# Shaping a minibinder for a sigma-70 region 4 protein

The starting design is an 81-residue helical minibinder that sits mainly on two of its helices. The target is an RNA polymerase sigma-70 region 4 domain-containing protein from Actinomycetes.

Target sequence: MNEALADIAAVADPVDRAKRAAAFMETMRTEAMPQARQIRQEAVKELRAEGKSLAEIGSLLGLDRNRVQQISEGRTGGKGKSAAPDNSES

Starting design: SPSPAERRMEEDREFLLDFIDMAQAEQPISPAVLELVRRADAATTPEEFADRELEAVELLLREQPSLLVQAYLAELREQKQ

Folding the sequences together gives this model.
Amino acid sequence: MNEALADIAAVADPVDRAKRAAAFMETMRTEAMPQARQIRQEAVKELRAEGKSLAEIGSLLGLDRNRVQQISEGRTGGKGKSAAPDNSES
Amino acid sequence: SPSPAERRMEEDREFLLDFIDMAQAEQPISPAVLELVRRADAATTPEEFADRELEAVELLLREQPSLLVQAYLAELREQKQ
């Protein structure tokens, strides 16, 4: 992934460079990130099924436990209110 | 049902959170960046979200210069035109 961006950054024509960077970001938004999101959700679910707490999973992944909960549930915090993510774990 | 702007905001929020998760897996992200991300996650309007998103990505670039963060920031600045 970083090599592809390095190649784009080296493109001499600024219009071509900008178009390639935009296409790279579009692919990331529509393909790569959604696929990674699904993989991470399934991984978190497996770790939960093994009996690991949200806090333990967060420690393993380098993420806050509330973010781990969001990943597991497939949601964000933006339900039209400033509500914090659910706290389902100690 | 959500407006087109609200659906766009939700999609952009999902992307921001995923982007930050990915960056955090590679190296620690400062509390200041994470606070801006949390505020963007809690945003209730597209304008609030966009402002917090831009601030978070700008600060992240200053702390962790990378081509990927630059590409994300460039995209956000185009949207703010």

Binder helix 1 lays acidic side chains against the target's Arg29, Arg37, Arg40 and Arg67, and hydrophobic ones against its Met25, Met28 and Met33. Helix 4 extends the hydrophobic contact to the target's Leu5 and Phe24, while helix 2 meets a loop near the target's C-terminus.

Every structure and binding outcome here is computed, not measured. Each step changes the parent sequence, the best design so far, and its substitutions are discarded unless they improve on it.

## Helix 1 and the target's arginines

The binder's Glu14 rests on the target's Arg37, while Asp21 touches the target's Leu63 and forms salt bridges with its Arg40 and Arg67. What's the likely effect of Glu14 to Gln together with Asp21 to Glu? Likely a large loss in binding. Gln14 moves to the target's Thr76, and Glu21 keeps both bridges but no longer packs against Arg40 or Leu63. The lost charge or the longer acid could be responsible.

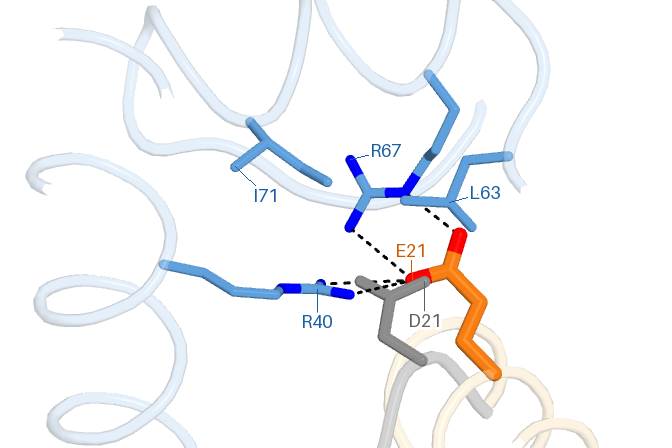
Asp21 to Glu by the target's Arg40, Leu63 and Arg67, with the old side chain gray, the new one orange and target residues blue. The close-ups each come from a single predicted structure, whose polar contacts are dashed; a bond that most other predictions lack is treated as absent in the text.

The binder's Arg13 lies against the target's Thr76. Which way does Arg13 to Thr shift affinity? Upward; affinity likely rises. Thr13 packs and hydrogen bonds with the target's Lys79, and the binder's Asp41 gains a salt bridge to target Arg75, though some earlier contacts go. A small, neutral side chain probably suits this positively charged loop better. Thr13 joins the parent sequence.

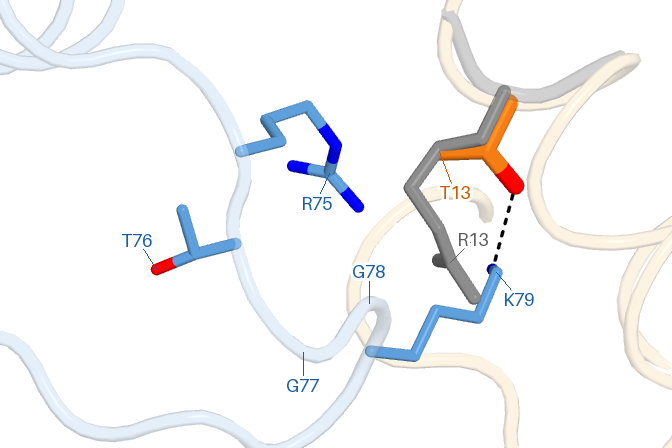
Arg13 to Thr beside the target's loop from Arg75 to Lys79.

The binder's Asp18 touches the target's Met33 and pairs with its Arg37, Arg40 and Arg67. Would Asp18 to Tyr change how the binder holds the target? Yes, it is predicted to bind more weakly. The binder shifts, and Tyr18 settles on the target's Ala32, Met33 and Ala36. That packing apparently cannot replace a negative charge among the arginines.

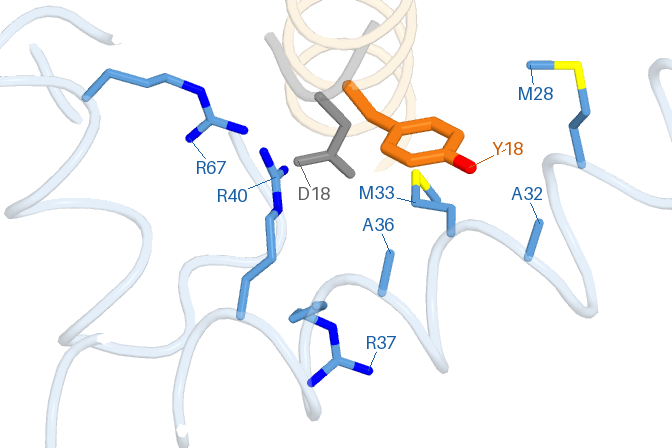
Asp18 to Tyr among the target's Ala32, Met33, Ala36, Arg37, Arg40 and Arg67.

The binder's Phe15 nestles among the target's Met25, Met28, Arg29 and Met33. What should we expect from Phe15 to His? A large predicted loss in binding. His15 retains only Arg29, and the binder's Phe19 loses target Met28. The smaller, more polar ring is probably a poor partner for methionines.

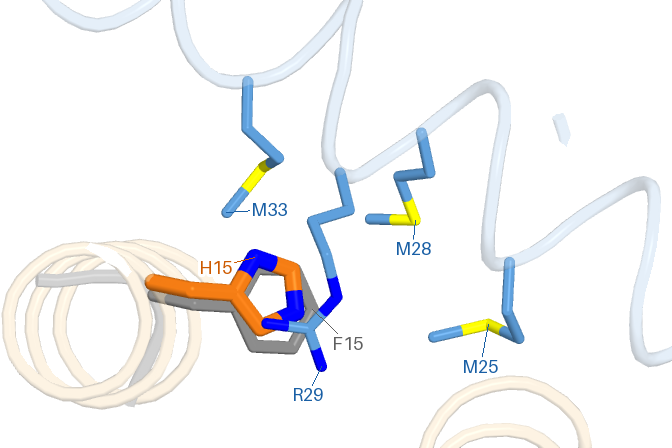
Phe15 to His by the target's Met25, Met28, Arg29 and Met33.

The binder's Glu14 now lies against the target's Arg37 and Arg75, while Glu53, on helix 3, grazes target Arg29. Where does affinity go with Glu14 to Gln plus Glu53 to Trp? Downward; it likely drops sharply. The model cannot place this variant with confidence, so its contacts offer no explanation. Removing two acids may hurt against a basic surface, but neither substitution is tested alone.

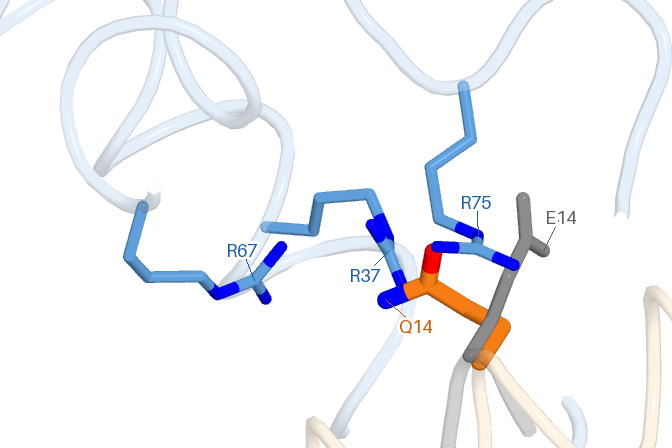
Glu14 to Gln, laid onto the earlier design's pose, near the target's Arg37, Arg67 and Arg75.

## Around the target's Arg29 and C-terminal loop

On binder helix 4, Glu75 packs against the target's Met25 and Arg29, forming a salt bridge with the latter. Does Glu75 to Ile make any difference? Yes, binding is expected to be much weaker. Ile75 keeps only Met25, and the binder's Arg8 now sits close to target Arg29. The arginine seems to have traded an acidic partner for a repulsive neighbor.

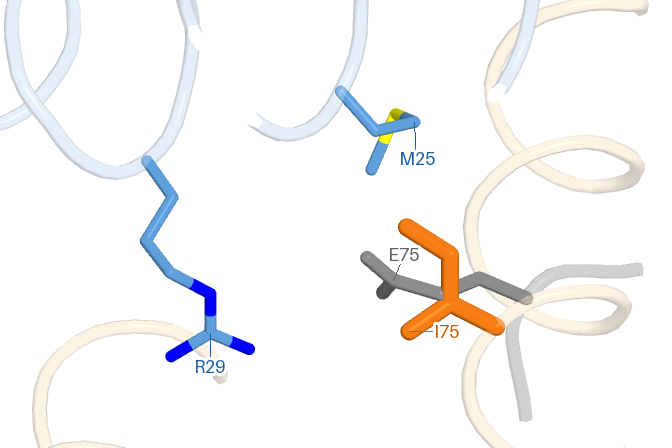
Glu75 to Ile beside the target's Met25 and Arg29.

The binder's Asp12 also pairs with target Arg29, whereas its Gln79 has no lasting contact. What's the likely effect of Asp12 to Ile with Gln79 to Asn? Likely a loss in binding. Ile12 only brushes Arg29, Asn79 stays out of contact, and the binder's Thr13 loses its hydrogen bond to target Lys79. The missing salt bridge is a plausible cause, though it is not isolated.

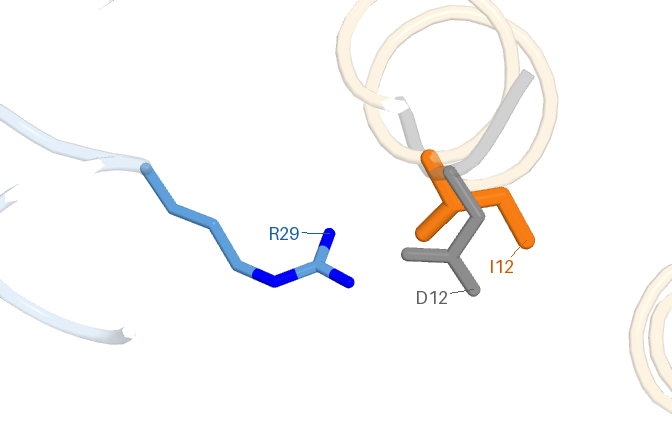
Asp12 to Ile next to the target's Arg29.

The binder's Glu14 packs on the target's Arg37 and Arg75, and Ala42, on helix 2, skims target Lys79. Which way do Glu14 to Gly and Ala42 to Glu move affinity? Downward, by prediction. Gly14 makes a backbone hydrogen bond with target Thr76, Glu42 finds no steady partner, and several loop contacts disappear. All three variants lacking Glu14 fare worse, suggesting that the acid matters, but each carries a second substitution.

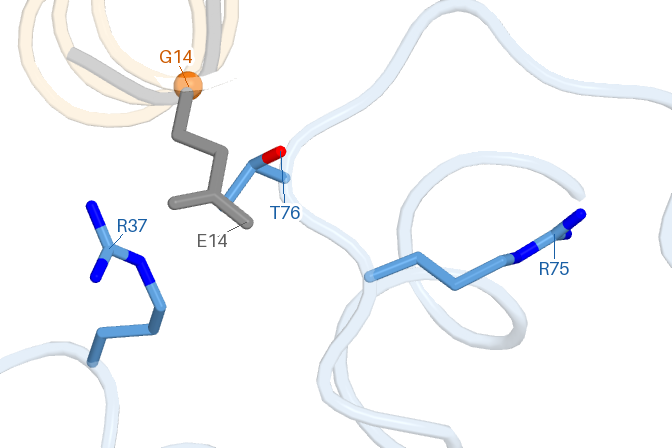
Glu14 to Gly near the target's Arg37, Arg75 and Thr76.

## The hydrophobic patch and the flanks of helix 1

The binder's Gln24 touches the target's Gly62, and Leu67 covers the target's Leu5, Ala6 and Ala9. Would Gln24 to Ile with Leu67 to Val alter binding? No, predicted binding is essentially the same. Ile24 adds the target's Leu63, while the shorter Val67 reaches only Leu5. Both positions may be tolerant, or a gain may offset a loss.

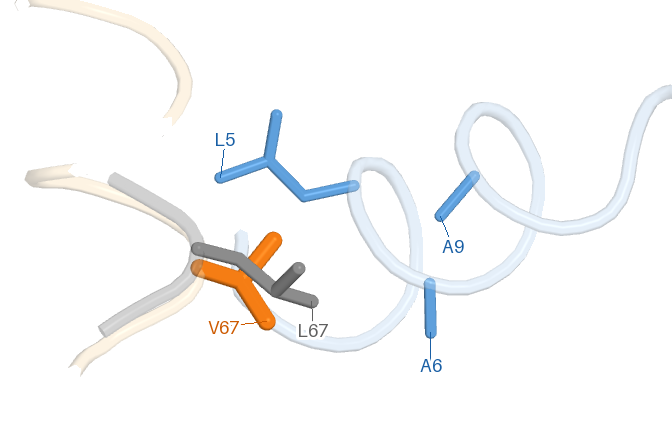
Leu67 to Val by the target's Leu5, Ala6 and Ala9.

The binder's Asp12 bridges to target Arg29, and Leu17 lies along the target's Arg67 and Arg75. What is likely to follow from Asp12 to Gly plus Leu17 to Met? A large predicted loss in binding. Gly12 scarcely meets Arg29, Met17 keeps only Arg67, and the binder's Asp41 loses its bridge to Arg75. Glycine also tends to destabilize helices, so lost charge pairing, packing and rigidity could all contribute.

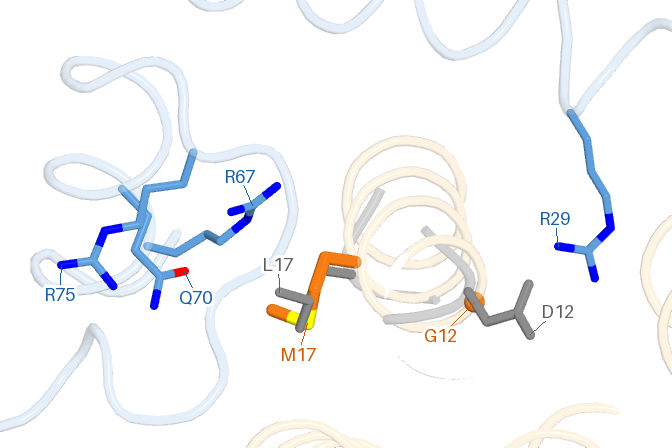
Leu17 to Met and Asp12 to Gly with the target's Arg29, Arg67 and Arg75.

The binder's Leu68 sits against the target's Leu5, Phe24 and Met28. In which direction does Leu68 to Ile shift affinity? Neither; affinity is likely unchanged. Ile68 keeps these partners and also reaches target Met1. An aliphatic side chain of the same size appears to serve equally well.

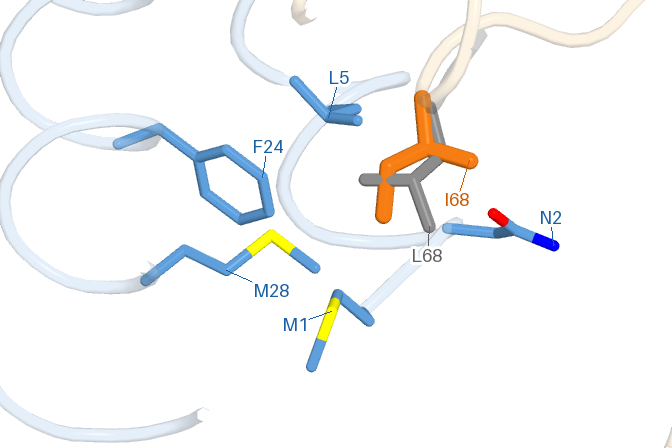
Leu68 to Ile among the target's Met1, Leu5, Phe24 and Met28.

The binder's Ala71 rests on the target's Met25. Would Ala71 to Lys bind any differently? Yes, much more weakly in the prediction. Lys71 touches the target's Ala21 as well as Met25, but the binder's Leu67 and Glu75 each lose a packing contact. A long, charged side chain probably crowds this nonpolar spot.

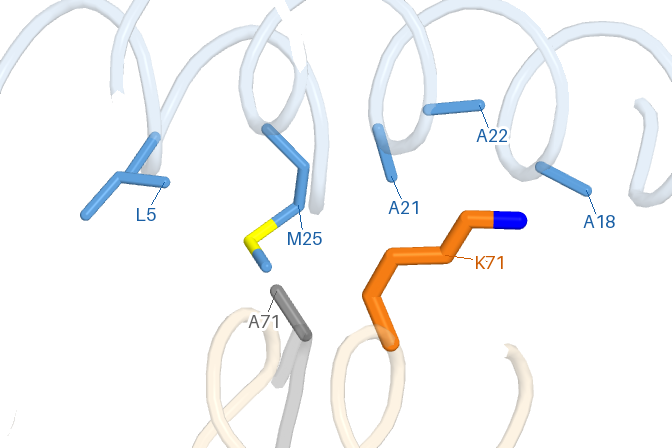
Ala71 to Lys near the target's Ala21 and Met25.

The binder's Leu17 packs on target Arg67 and Arg75, and Leu68 on target Leu5, Phe24 and Met28. What's the likely effect of Leu17 to Asn with Leu68 to Trp? Likely a large loss in binding. Asn17 hardly reaches Arg67. Trp68 gains the target's Met1 and Met33 but gives up Phe24, and the binder's Phe19 loses Met28. Too little packing at one site or too much bulk at the other could explain it.

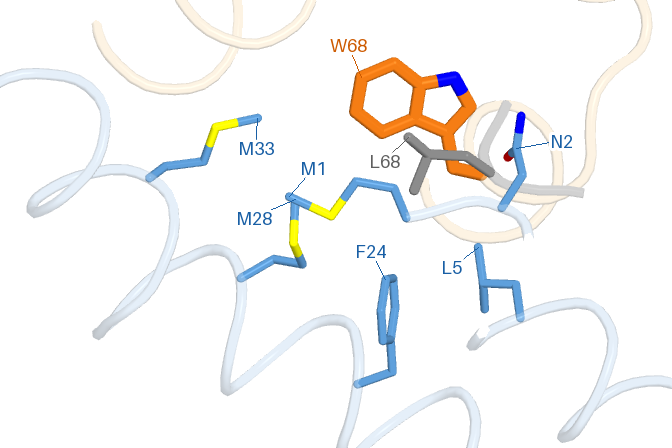
Leu68 to Trp among the target's Met1, Leu5, Phe24, Met28 and Met33.

## The rim and the target's Met25

The binder's Gln24 lies on target Gly62, and Glu53 just reaches target Arg29. Which way do Gln24 to Lys and Glu53 to Asp shift affinity? Upward; affinity likely rises. Lys24 lightly brushes the target's Gly62, Leu63 and Asp64, while Asp53 has no stable contact. Attraction between Lys24 and Asp64 might help, but the contacts do not explain the gain or show which substitution supplies it. Both enter the parent sequence.

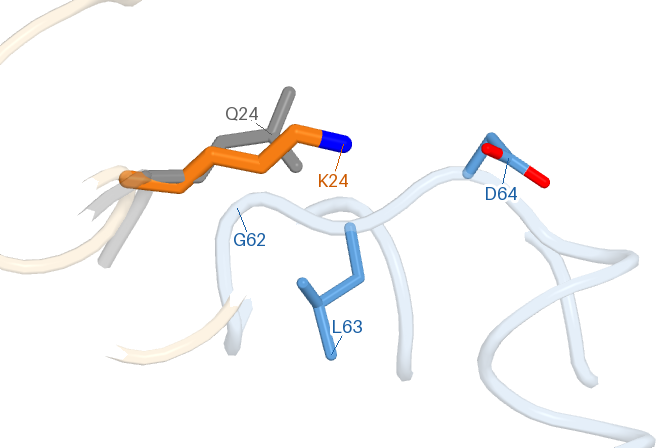
Gln24 to Lys beside the target's Gly62, Leu63 and Asp64.

The binder's Tyr72 and Glu75 both touch target Met25, and Glu75 pairs with target Arg29. Would Tyr72 to Phe with Glu75 to Phe change binding? Yes, it is expected to be far weaker. Both rings contact Met25, and Phe75 also lies on the target's Glu26 and Arg29, but the salt bridge is gone. That loss may contribute, as with Ile75, though the change at 72 could matter too.

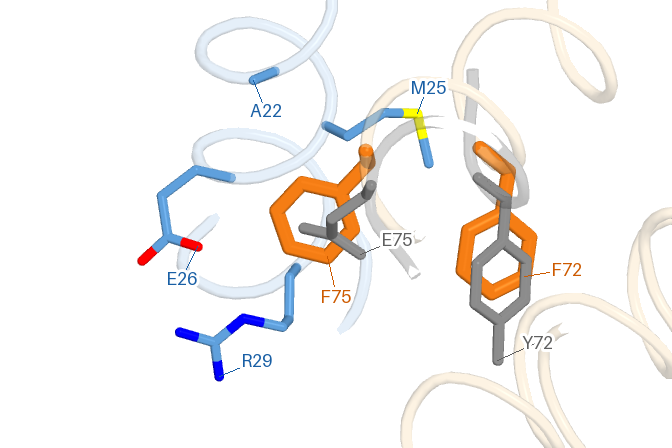
Glu75 to Phe and Tyr72 to Phe by the target's Met25, Glu26 and Arg29.

What's the likely effect of Tyr72 to Phe alone, on that binder ring touching target Met25? Likely a large loss in binding. No reliable binding arrangement emerges. The hydroxyl therefore seems important, although the contacts do not show why, and the previous step's drop cannot simply be assigned to Phe75.

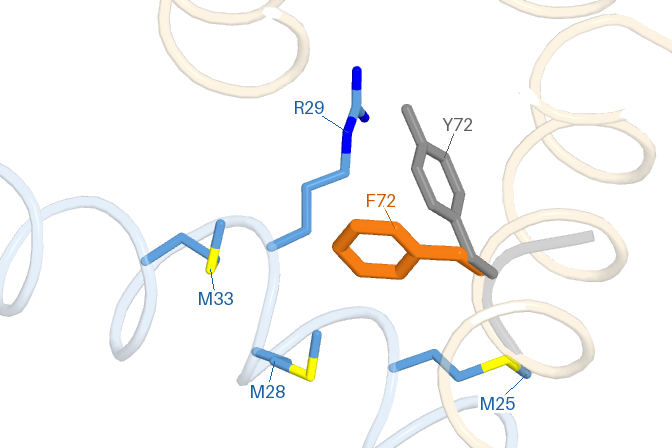
Tyr72 to Phe near the target's Met25, Met28, Arg29 and Met33.

The binder's Asp53 makes no consistent contact with the target. In which direction does Asp53 to Gln move affinity? Downward; affinity likely drops. Gln53 is also out of contact, but the binder's Glu75 loses packing against target Met25 and Arg29, while its Glu10 gains bonds to the target's loop. The effect is presumably indirect, perhaps through overall charge.

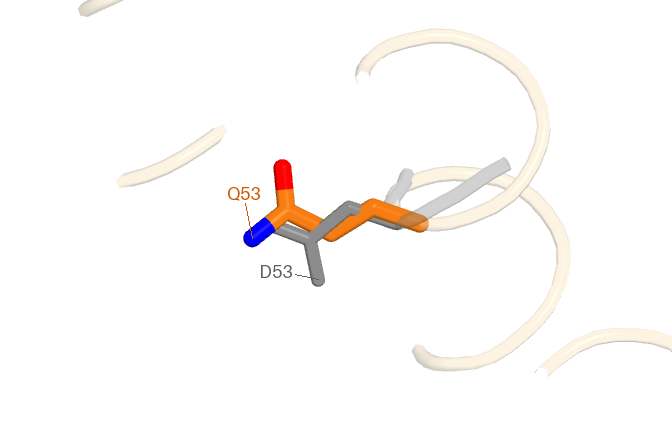
Asp53 to Gln, with no target residue close enough to draw.

## What this target wants

The best design carries Arg13 to Thr, Gln24 to Lys and Glu53 to Asp. It is predicted to bind better than the start, with a confidently modelled interface.

Final design: SPSPAERRMEEDTEFLLDFIDMAKAEQPISPAVLELVRRADAATTPEEFADRDLEAVELLLREQPSLLVQAYLAELREQKQ

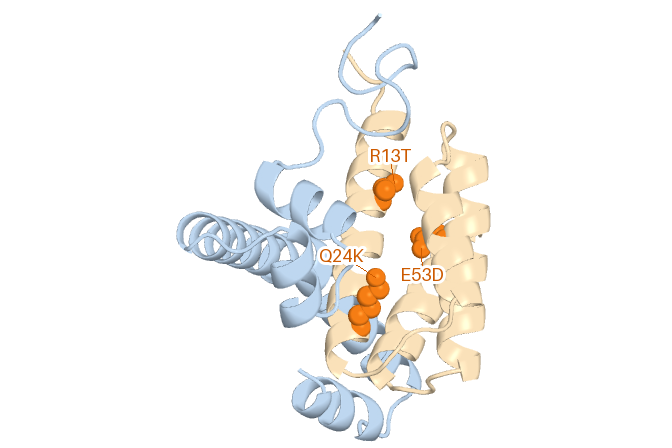
The final complex, with the target pale blue, the binder pale orange and side chains that differ from the start as orange spheres.

The predictions favor acids facing the target's arginines: binder Asp18 and Asp21 at Arg40 and Arg67, Asp18 and Glu14 at Arg37, and Asp12 and Glu75 at Arg29. Single substitutions support Asp18 and Glu75, while evidence for the others comes from paired changes. Beside the target's basic loop, they favor small, polar Thr13 and retain Leu17.

On the hydrophobic patch, they favor binder Phe15 among the methionines, supported by Phe19 and Met22, with small Ala71 and hydroxyl-bearing Tyr72 at target Met25. Leu or Ile suits binder position 68, and Val appears tolerable at 67, at least alongside Ile24. At the rim, Lys24 and Asp53 are favored as a pair.

The predictions argue against trading salt bridges for hydrophobic contact, putting a more polar ring at binder position 15, placing a long, charged side chain at 71, or removing the hydroxyl at 72.